# Walking an antibody interface on an OB-fold protein

The target was an OB-fold nucleic acid binding protein of the tRNA/helicase type from Methanococcus voltae, or possibly one domain of it. The site lay mostly on its strands, extending onto nearby loops and helices.

Target sequence: MYKLQKICELSDIDSTVALIGNVKLVDYKGKKLKLYDETGEIVVSKVDGHYEKDDTLMILGILKLTPRGNVIYSNKVAKISDEIGKNAQIIEKYVSNICKY

Starting antibody Fv: VH: EVQLVESGGGLVQPGRSLRLSCAASGFNIKVGDNHWVRQAPGKGLEWVSGIGPVLGQTDYADSVKGRFTISRDNAKNSLYLQMNSLRAEDTALYYCAKKGYGSGKRKGLYYYWGQGTLVTVSS VL: DIQMTQSPSSLSASVGDRVTITCRASQSIKTAVNWFQHKPGKAPKLLIYGASSLQSGVPSRFSGSGSGTDFTLTISSLQPEDFATYYCQQDYFTPRITFGQGTKLEIK

Backbone model:
């Protein structure tokens, strides 16, 4: 079960996590991006798809520790609107729909 | 309403130690990245040290690594810089800085700075 | 161990001039460059983040561009309040946030 967290709350290596944040940087070659929320920033790896700076994303994944720091290995990535990102009911619906498959 | 207030600067002799403090108000110090940045007389801004939100990972400029230690105290909402084995080239105005991000309509990068505290290392 | 090299180190210009300041990173940092304005006795002020994003409340005469290793800050028409020292800063390798050496912009 994914728990929606802020970046500063991430602590449990190998746990499942859910994040909402905005794109800071994109690295298409490495299938990575850097995501930010009001509490920090984190690298998200194993990203398929094309995103742009400041897109609002929901990320479902697993928290990993690497030599360069903490990383999210994504299971699912969804682009959402800024308005949707503020609404907890809509966020829960998105998480449920993603996890159906 | 966000404020960062540095203290603990002063005149010290080479080889001595000094501890800088940065009291935060209007936000929680454990949120986001916190930094010490210095400016020596007639020089530019130089990043000294930072501490991040996830696991509180720290990093240091090569010029201070092994001599300076950054820390924070969440209960006191404060950031610290322990400066050991001080040298004349450590003479500078030391700023406390916070890097943060907004969300939604206010998404993007934000920086908050203190006024600085002066450290003079001289015989 | 990333180095940020600004050019020029100082610049004289008149009100109304167009000014360009450049910054080169020693390795690719994508668009992770911020630009600050710093005046004596004041805290640094963020102008541009992410190479090209204008910070809220910053006049539109400021703009930024670049990706990879080469970045520019442009002031399209200088105003009296723009005379200051300008810094580029990388934040690709956080918490390490390296500054350039600065560019002092003076009144001609």
């Amino acid at each position: 079960m994914y728990k929606l967290q802020k970046i500063c709350e991430l602590s449990d290596i190998d746990s499942t996590v859910a994040l909402i944040g905005n794109v800071k940087l994109v690295d298409y070659k490495g299938k990575k991006l850097k995501l930010y929320d009001e509490t920090g920033e984190i690298v998200v790896s194993k990203v398929d798809g094309h995103y742009e700076k400041d897109d609002t994303l929901m990320i479902l994944g697993i928290l990993k520790l690497t030599p360069r720091g903490n990383v999210i290995y994504s299971n699912k990535v969804a682009k959402i609107s800024d308005e949707i990102g503020k609404n907890a009911q809509i966020i829960e619906k998105y998480v449920s729909n993603i996890c159906k498959y | 309403e966000v404020q960062l207030v540095e203290s603990g600067g002063g005149l010290v002799q080479p080889g001595r130690s000094l501890r800088l403090s940065c009291a935060a108000s209007g936000f929680n110090i454990k949120v986001g990245d916190n930094h010490w940045v210095r400016q020596a007389p007639g020089k530019g801004l130089e990043w000294v040290s930072g501490i991040g939100p996830v696991l509180g990972q720290t990093d240091y400029a090569d010029s201070v690594k092994g001599r300076f230690t950054i820390s924070r105290d969440n209960a006191k909402n404060s950031l610290y810089l322990q400066m050991n084995s001080l040298r004349a080239e450590d003479t500078a105005l030391y700023y406390c800085a916070k890097k943060g991000y907004g969300s939604g309509k206010r998404k993007g990068l934000y920086y908050y700075w203190g006024q600085g505290t002066l450290v003079t290392v001289s015989s | 161990d990333i180095q940020m090299t600004q050019s020029p180190s100082s610049l004289s210009a008149s009100v109304g001039d167009r000014v360009t300041i450049t910054c080169r990173a020693s390795q690719s940092i994508k668009t992770a460059v911020n630009w600050f304005q710093h005046k004596p006795g004041k805290a640094p002020k963020l102008l541009i983040y992410g190479a090209s994003s204008l910070q809220s409340g910053v006049p539109s005469r400021f703009s930024g561009s670049g990706s990879g290793t080469d970045f520019t800050l442009t002031i399209s028409s200088l105003q009296p309040e723009d005379f200051a020292t300008y810094y580029c800063q990388q934040d690709y390798f956080t918490p390490r946030i390296t500054f350039g050496q600065g560019t002092k912009l003076e009144i001609k």

All structures and binding effects described here were inferred by computation, not observed in experiments. Residues are numbered sequentially along each chain.

In the starting model, heavy-chain Y101 hydrogen-bonded to target K24 and E41, which formed salt bridges with light-chain D91 and heavy-chain K99, respectively. Each variant was made from the baseline, meaning the best design so far, and compared with it.

## The loops around target K24, E41 and K53

The first variant carried heavy-chain P53L, replacing a CDR-H2 proline that grazed target T39 and G40. Predicted binding was weaker. The variant could not be placed reliably on the target, so its contacts were unknown, though the rigid proline may have helped shape the loop.

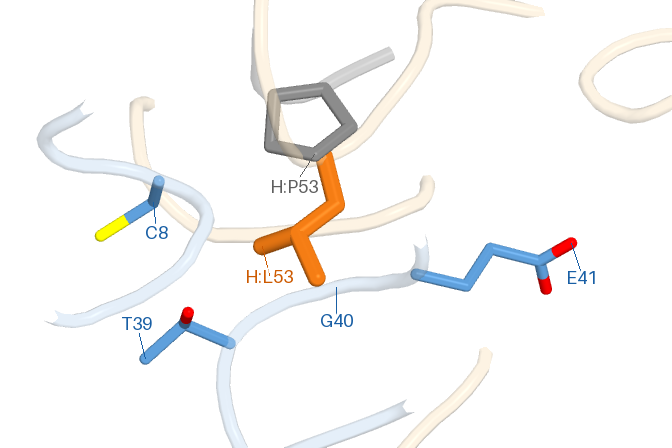
Heavy-chain P53L is overlaid on the baseline pose, with the old side chain gray, the new one orange, and target C8, T39, G40 and E41 blue. These views use one predicted model apiece and draw its polar contacts as dashes; the description keeps to bonds found in a majority of the models.

Heavy-chain S103T came together with light-chain D91L. The CDR-H3 serine brushed target E38, while the CDR-L3 aspartate held target K24 through a salt bridge and a backbone hydrogen bond. The pair was predicted to impair binding severely, and no dependable pose emerged. Leucine cannot balance a lysine's charge, a plausible cause, although neither mutation was tested alone.

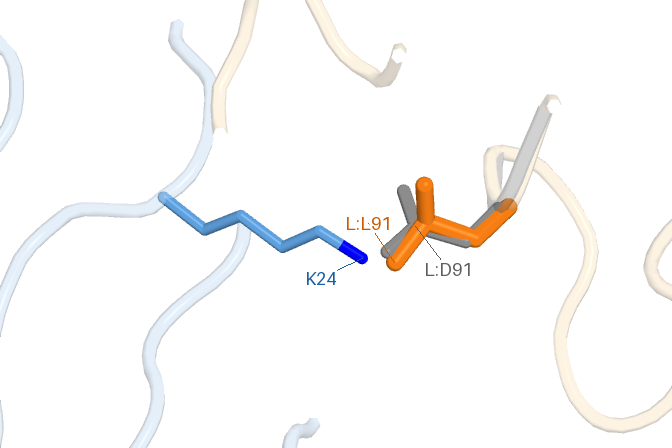
Light-chain D91L is superimposed on the baseline pose beside target K24.

Light-chain T31V and T94Y changed a CDR-L1 threonine at the edge of target K24 and L25 and a CDR-L3 threonine resting against target E41. Predicted binding was much weaker, with no trustworthy pose. A bulky tyrosine might have crowded the area around E41, but the valine could also have contributed.

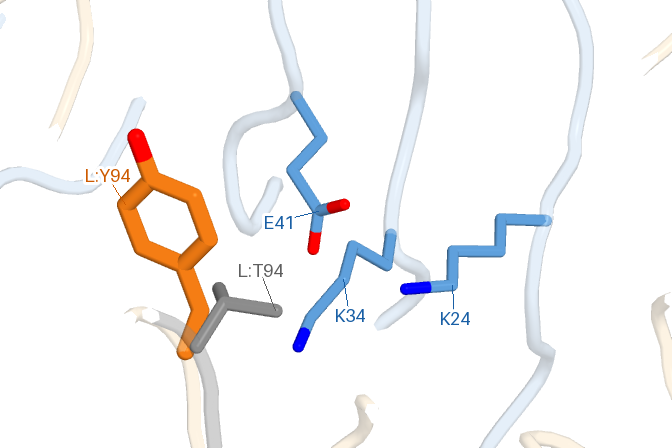
Light-chain T94Y is laid onto the baseline pose near target K24, K34 and E41.

In CDR-L2, light-chain S53L replaced a serine that hydrogen-bonded to target K53. Predicted binding was essentially unchanged, and the serine stayed. Leucine only skimmed target K53 and D54, suggesting that the bond was worth little, as often happens where water can substitute for a polar partner.

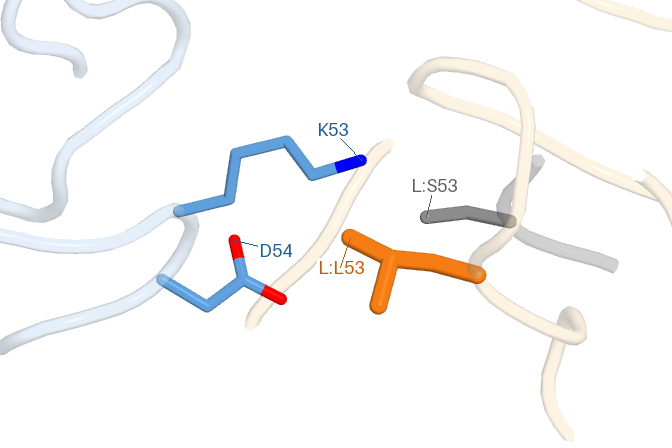
Light-chain S53L is shown with target K53 and D54.

Heavy-chain V54T and Y101R were made together. The CDR-H2 valine lay against target N70, and the CDR-H3 tyrosine lay against target Y36 and G40 while bonding to K24 and E41. This variant had far weaker predicted binding and no reliable placement. Arginine would have removed an aromatic ring and brought positive charge near K24, though its effect could not be separated from the threonine's.

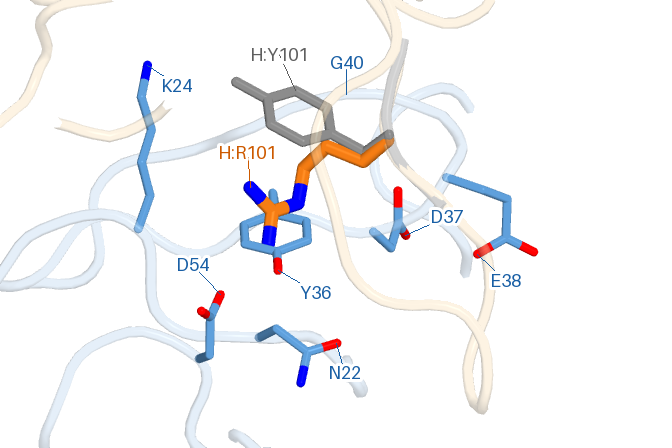
Heavy-chain Y101R is overlaid on the baseline pose among target K24, Y36, E38 and G40.

## CDR-H1 and CDR-L1

Heavy-chain K30R exchanged a CDR-H1 lysine that had no lasting contact with the target. It was predicted to improve binding and entered the baseline. The arginine hydrogen-bonded to the backbone of target C8, probably helped by the reach of its guanidinium group. Elsewhere, heavy-chain L55 gained contact with target S11, while light-chain A32 eased away from target L25.

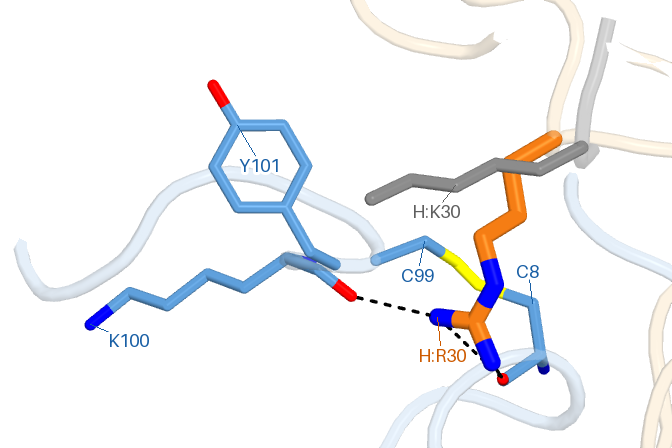
Heavy-chain K30R appears with target C8, C99, K100 and Y101.

Light-chain K30F altered a CDR-L1 lysine that rested against target D27. Predicted binding became stronger, and the mutation was carried forward. Phenylalanine kept the D27 contact and also reached target L25, so the gain likely came from covering that nonpolar side chain.

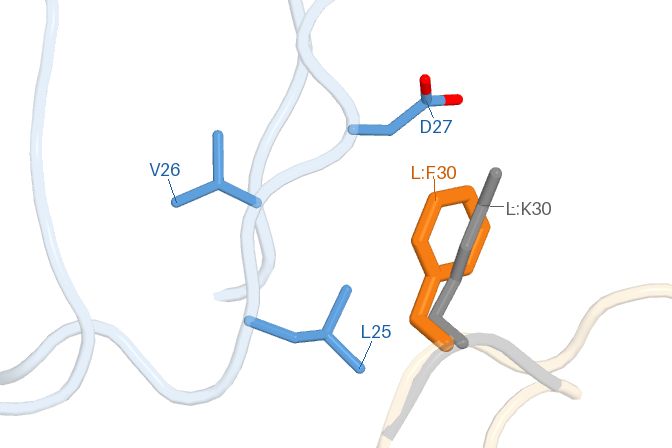
Light-chain K30F is shown beside target L25, V26 and D27.

Heavy-chain R30Y replaced the arginine bonded to the backbone of target C8. The result was weaker predicted binding. Tyrosine settled against the target's own Y101, and heavy-chain V54 lost a backbone hydrogen bond to target N70. New contacts, from heavy-chain N74 to the target K100 backbone and from heavy-chain S103 to target E38, apparently did not repay the lost bonds.

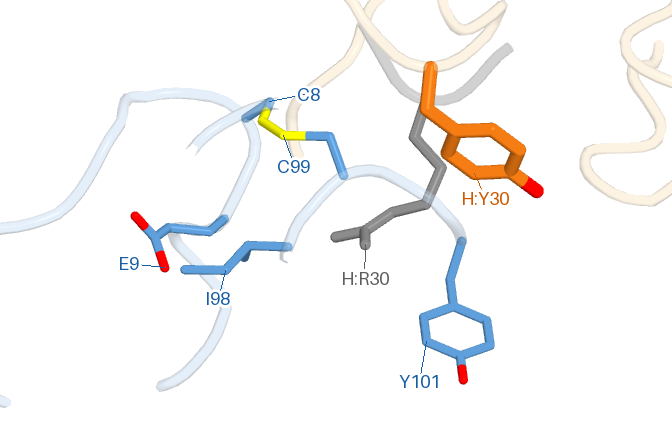
Heavy-chain R30Y is drawn with target C8, C99 and Y101.

Heavy-chain R30I removed the same arginine, this time alongside light-chain I29N, at a CDR-L1 residue in faint contact with target L25. Together they were predicted to impair binding greatly. The new isoleucine met target C99, and the asparagine found no steady partner. Light-chain F93 gained contact with target V43, but light-chain D91 lost its backbone bond to target K24, and light-chain Y92 its packing against target L25 and K34. The damage may therefore have involved both chains.

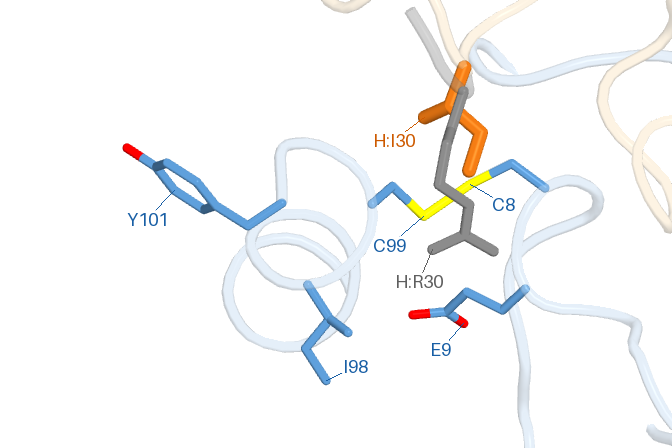
Heavy-chain R30I is drawn with target C8, I98 and C99.

## The target strand from K24 to D27

Light-chain D91S, made alone, changed the aspartate salt-bridged to target K24. Predicted binding was much weaker. Serine kept the backbone hydrogen bond and made its own side-chain bond to K24, yet the salt bridge was gone. This suggested that the position needed negative charge, which a neutral hydrogen bond could not replace.

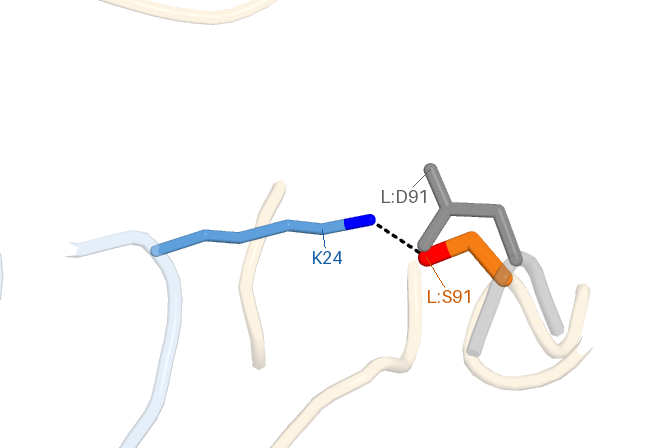
Light-chain D91S is shown with target K24.

Light-chain F30R swapped out the ring lying against target L25 and D27. It was predicted to impair binding. Arginine formed a salt bridge with D27 but gave up L25, and light-chain Y92 no longer pressed against target K34. As the original lysine had hinted, nonpolar coverage seemed more valuable here than complementary charge.

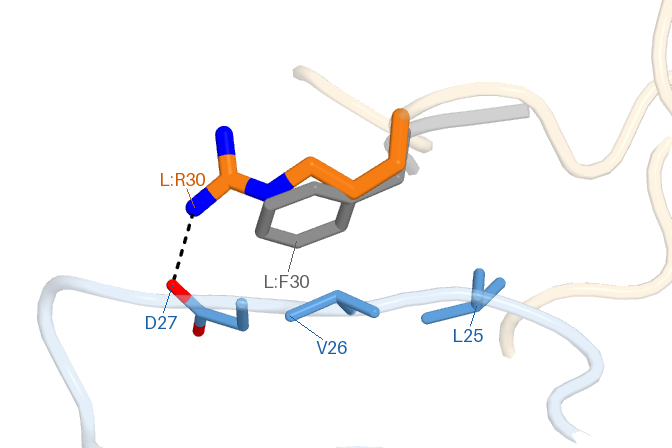
Light-chain F30R appears beside target L25, V26 and D27.

Heavy-chain R30L and light-chain D91E altered the partners of target C8 and K24, respectively. Far weaker predicted binding followed, without a credible pose. Glutamate retained the charge but may have been too long, and a leucine side chain cannot hydrogen-bond to C8. Either or both could have been responsible.

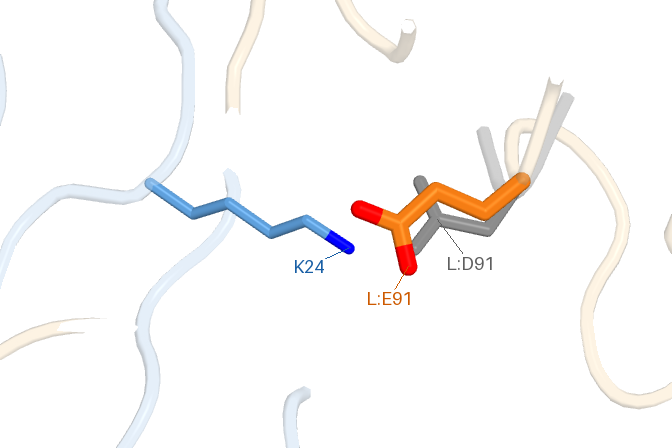
Light-chain D91E is superimposed on the baseline pose next to target K24.

## CDR-H2, CDR-L1 and CDR-H3

Heavy-chain N55 and light-chain L32 were introduced together as L55N and A32L. The old CDR-H2 leucine lay against target S11 and I13, while the CDR-L1 alanine scarcely reached target L25. Predicted binding was stronger, and both mutations joined the baseline.

The asparagine stayed against target S11 and hydrogen-bonded to its backbone, while the new leucine fitted against target K24, L25 and K34. Heavy-chain Y101 also gained packing with K24, although light-chain D91 now sat near the similarly charged target E41. A polar match on the loop and fuller packing on the strands could each have helped, but this variant did not separate them.

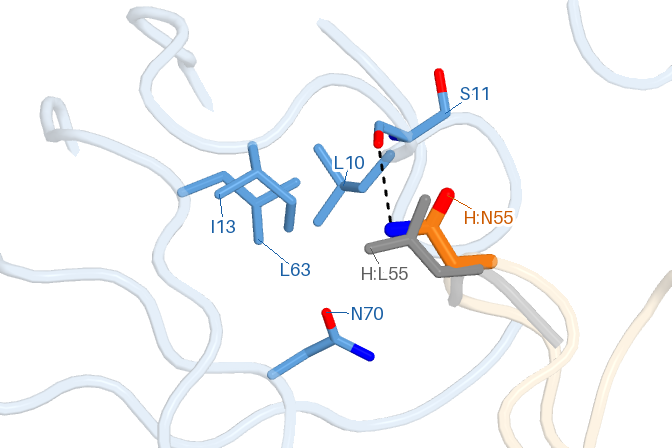
Heavy-chain L55N is shown among target L10, S11, I13 and N70.

Heavy-chain Y101K replaced the tyrosine that bonded to target K24 and E41 and nestled against them, Y36 and G40. Predicted binding was much weaker. Lysine merely grazed target E38, suggesting that a flexible cation could not fill the ring's role. Heavy-chain K107 lost its salt bridge to target D82, and light-chain S53 its bond to target K53, although heavy-chain Q57 and K105 picked up target N70 and D54, respectively.

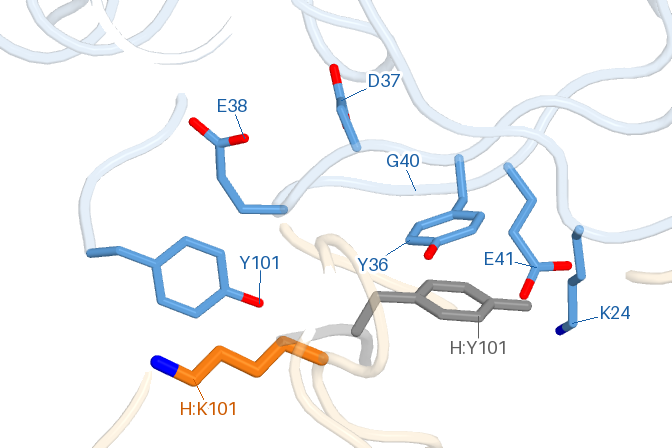
Heavy-chain Y101K is drawn with target K24, Y36, E38 and E41.

Heavy-chain N55D and K107T changed the asparagine bonded to target S11 and a CDR-H3 lysine that touched target N22 and paired with D82. The combination was predicted to impair binding. Aspartate only brushed target S11 and N70, while threonine contacted target N22, Y36 and D54 without the salt bridge. Heavy-chain V54 also lost its backbone bond to N70. Both the missing charge pair and aspartate's lack of a side-chain hydrogen-bond donor were plausible causes.

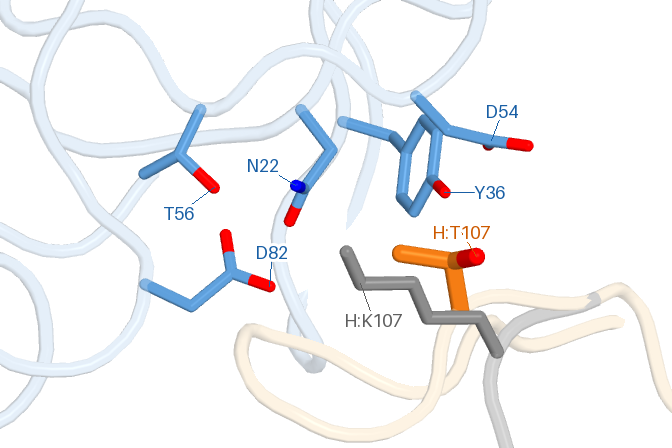
Heavy-chain K107T appears with target N22, Y36, D54 and D82.

Heavy-chain N55W put a large ring in place of the amide bonded to target S11. Predicted binding weakened. Tryptophan touched target L10, S11 and N70 but made no bond to S11. Heavy-chain P53 lost its packing with target C8, and heavy-chain V54 its L10 contact and N70 bond, so the added bulk probably displaced its neighbours.

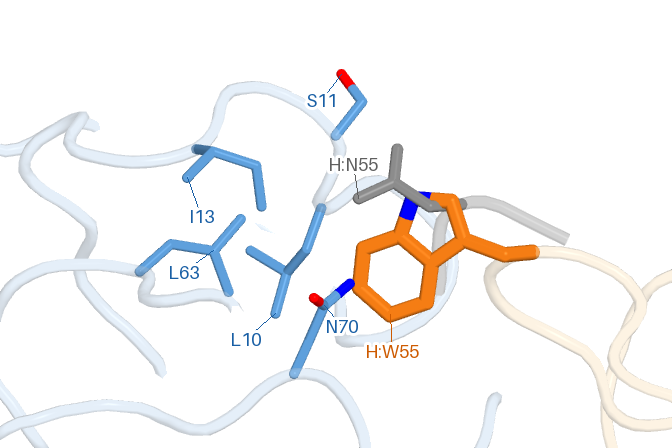
Heavy-chain N55W is shown among target L10, S11 and N70.

Heavy-chain N55S shortened that same partner of target S11 while keeping it polar. This too was predicted to impair binding. Serine made no persistent contact, and heavy-chain V54 again lost its packing with target L10 and its bond to N70. Taken together, the variants here pointed to a hydrogen-bond donor of about asparagine's size.

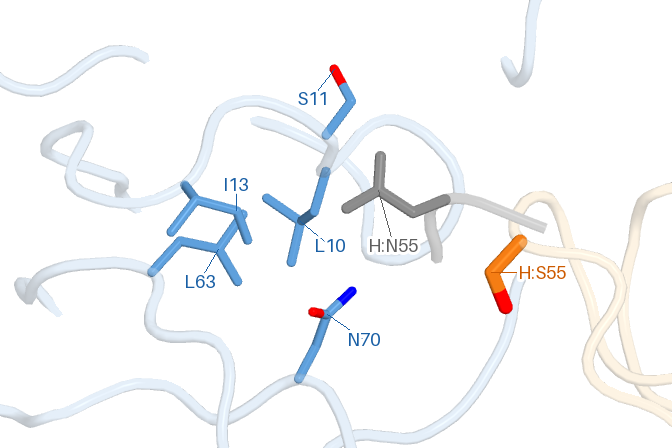
Heavy-chain N55S is drawn with target L10, S11 and N70.

Heavy-chain Y101S put a small hydroxyl side chain where tyrosine had spanned target K24, Y36, G40 and E41. Predicted binding was weaker. Serine retained only the Y36 contact. Light-chain L32 and Y92 also lost packing with target K34, and light-chain T94 with target E41, implying that the ring helped seat the light chain as well.

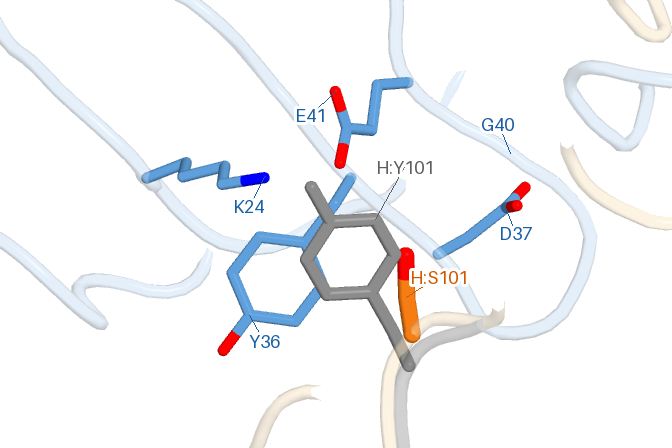
Heavy-chain Y101S is shown with target K24, Y36, G40 and E41.

## The whole interface

The best design carried heavy-chain K30R and L55N with light-chain K30F and A32L. Its predicted binding was much stronger than the starting antibody's, although confidence in the modelled interface was only moderate.

Final sequence: VH: EVQLVESGGGLVQPGRSLRLSCAASGFNIRVGDNHWVRQAPGKGLEWVSGIGPVNGQTDYADSVKGRFTISRDNAKNSLYLQMNSLRAEDTALYYCAKKGYGSGKRKGLYYYWGQGTLVTVSS VL: DIQMTQSPSSLSASVGDRVTITCRASQSIFTLVNWFQHKPGKAPKLLIYGASSLQSGVPSRFSGSGSGTDFTLTISSLQPEDFATYYCQQDYFTPRITFGQGTKLEIK

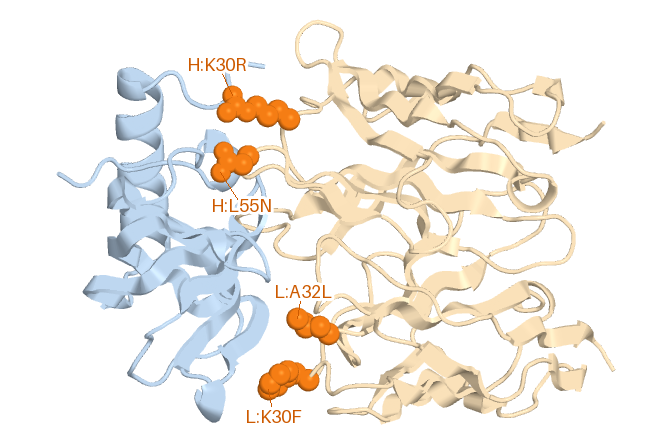
The final complex shows the target in pale blue and the antibody in pale orange, with side chains that differ from the start as orange spheres.

The predictions favored an interface centred on target K24 and E41, with tyrosine at heavy-chain 101 supplying both packing and hydrogen bonds, and aspartate at light-chain 91 supplying negative charge. Heavy-chain K99 and K107 paired with target E41 and D82, though neither was tested alone. Around target L25, the preference was for substantial nonpolar side chains: phenylalanine at light-chain 30 and, less certainly, leucine at light-chain 32. The backbone at target C8 and S11 was best served by donors of suitable reach, arginine at heavy-chain 30 and asparagine at heavy-chain 55.

The predictions disfavored neutralizing light-chain D91, making heavy-chain Y101 small or positively charged, and trading the ring of light-chain F30 for a salt bridge. They also argued against leucine in place of heavy-chain P53, aromatic or aliphatic replacements for heavy-chain R30, and a much bulkier or a shorter side chain at heavy-chain 55.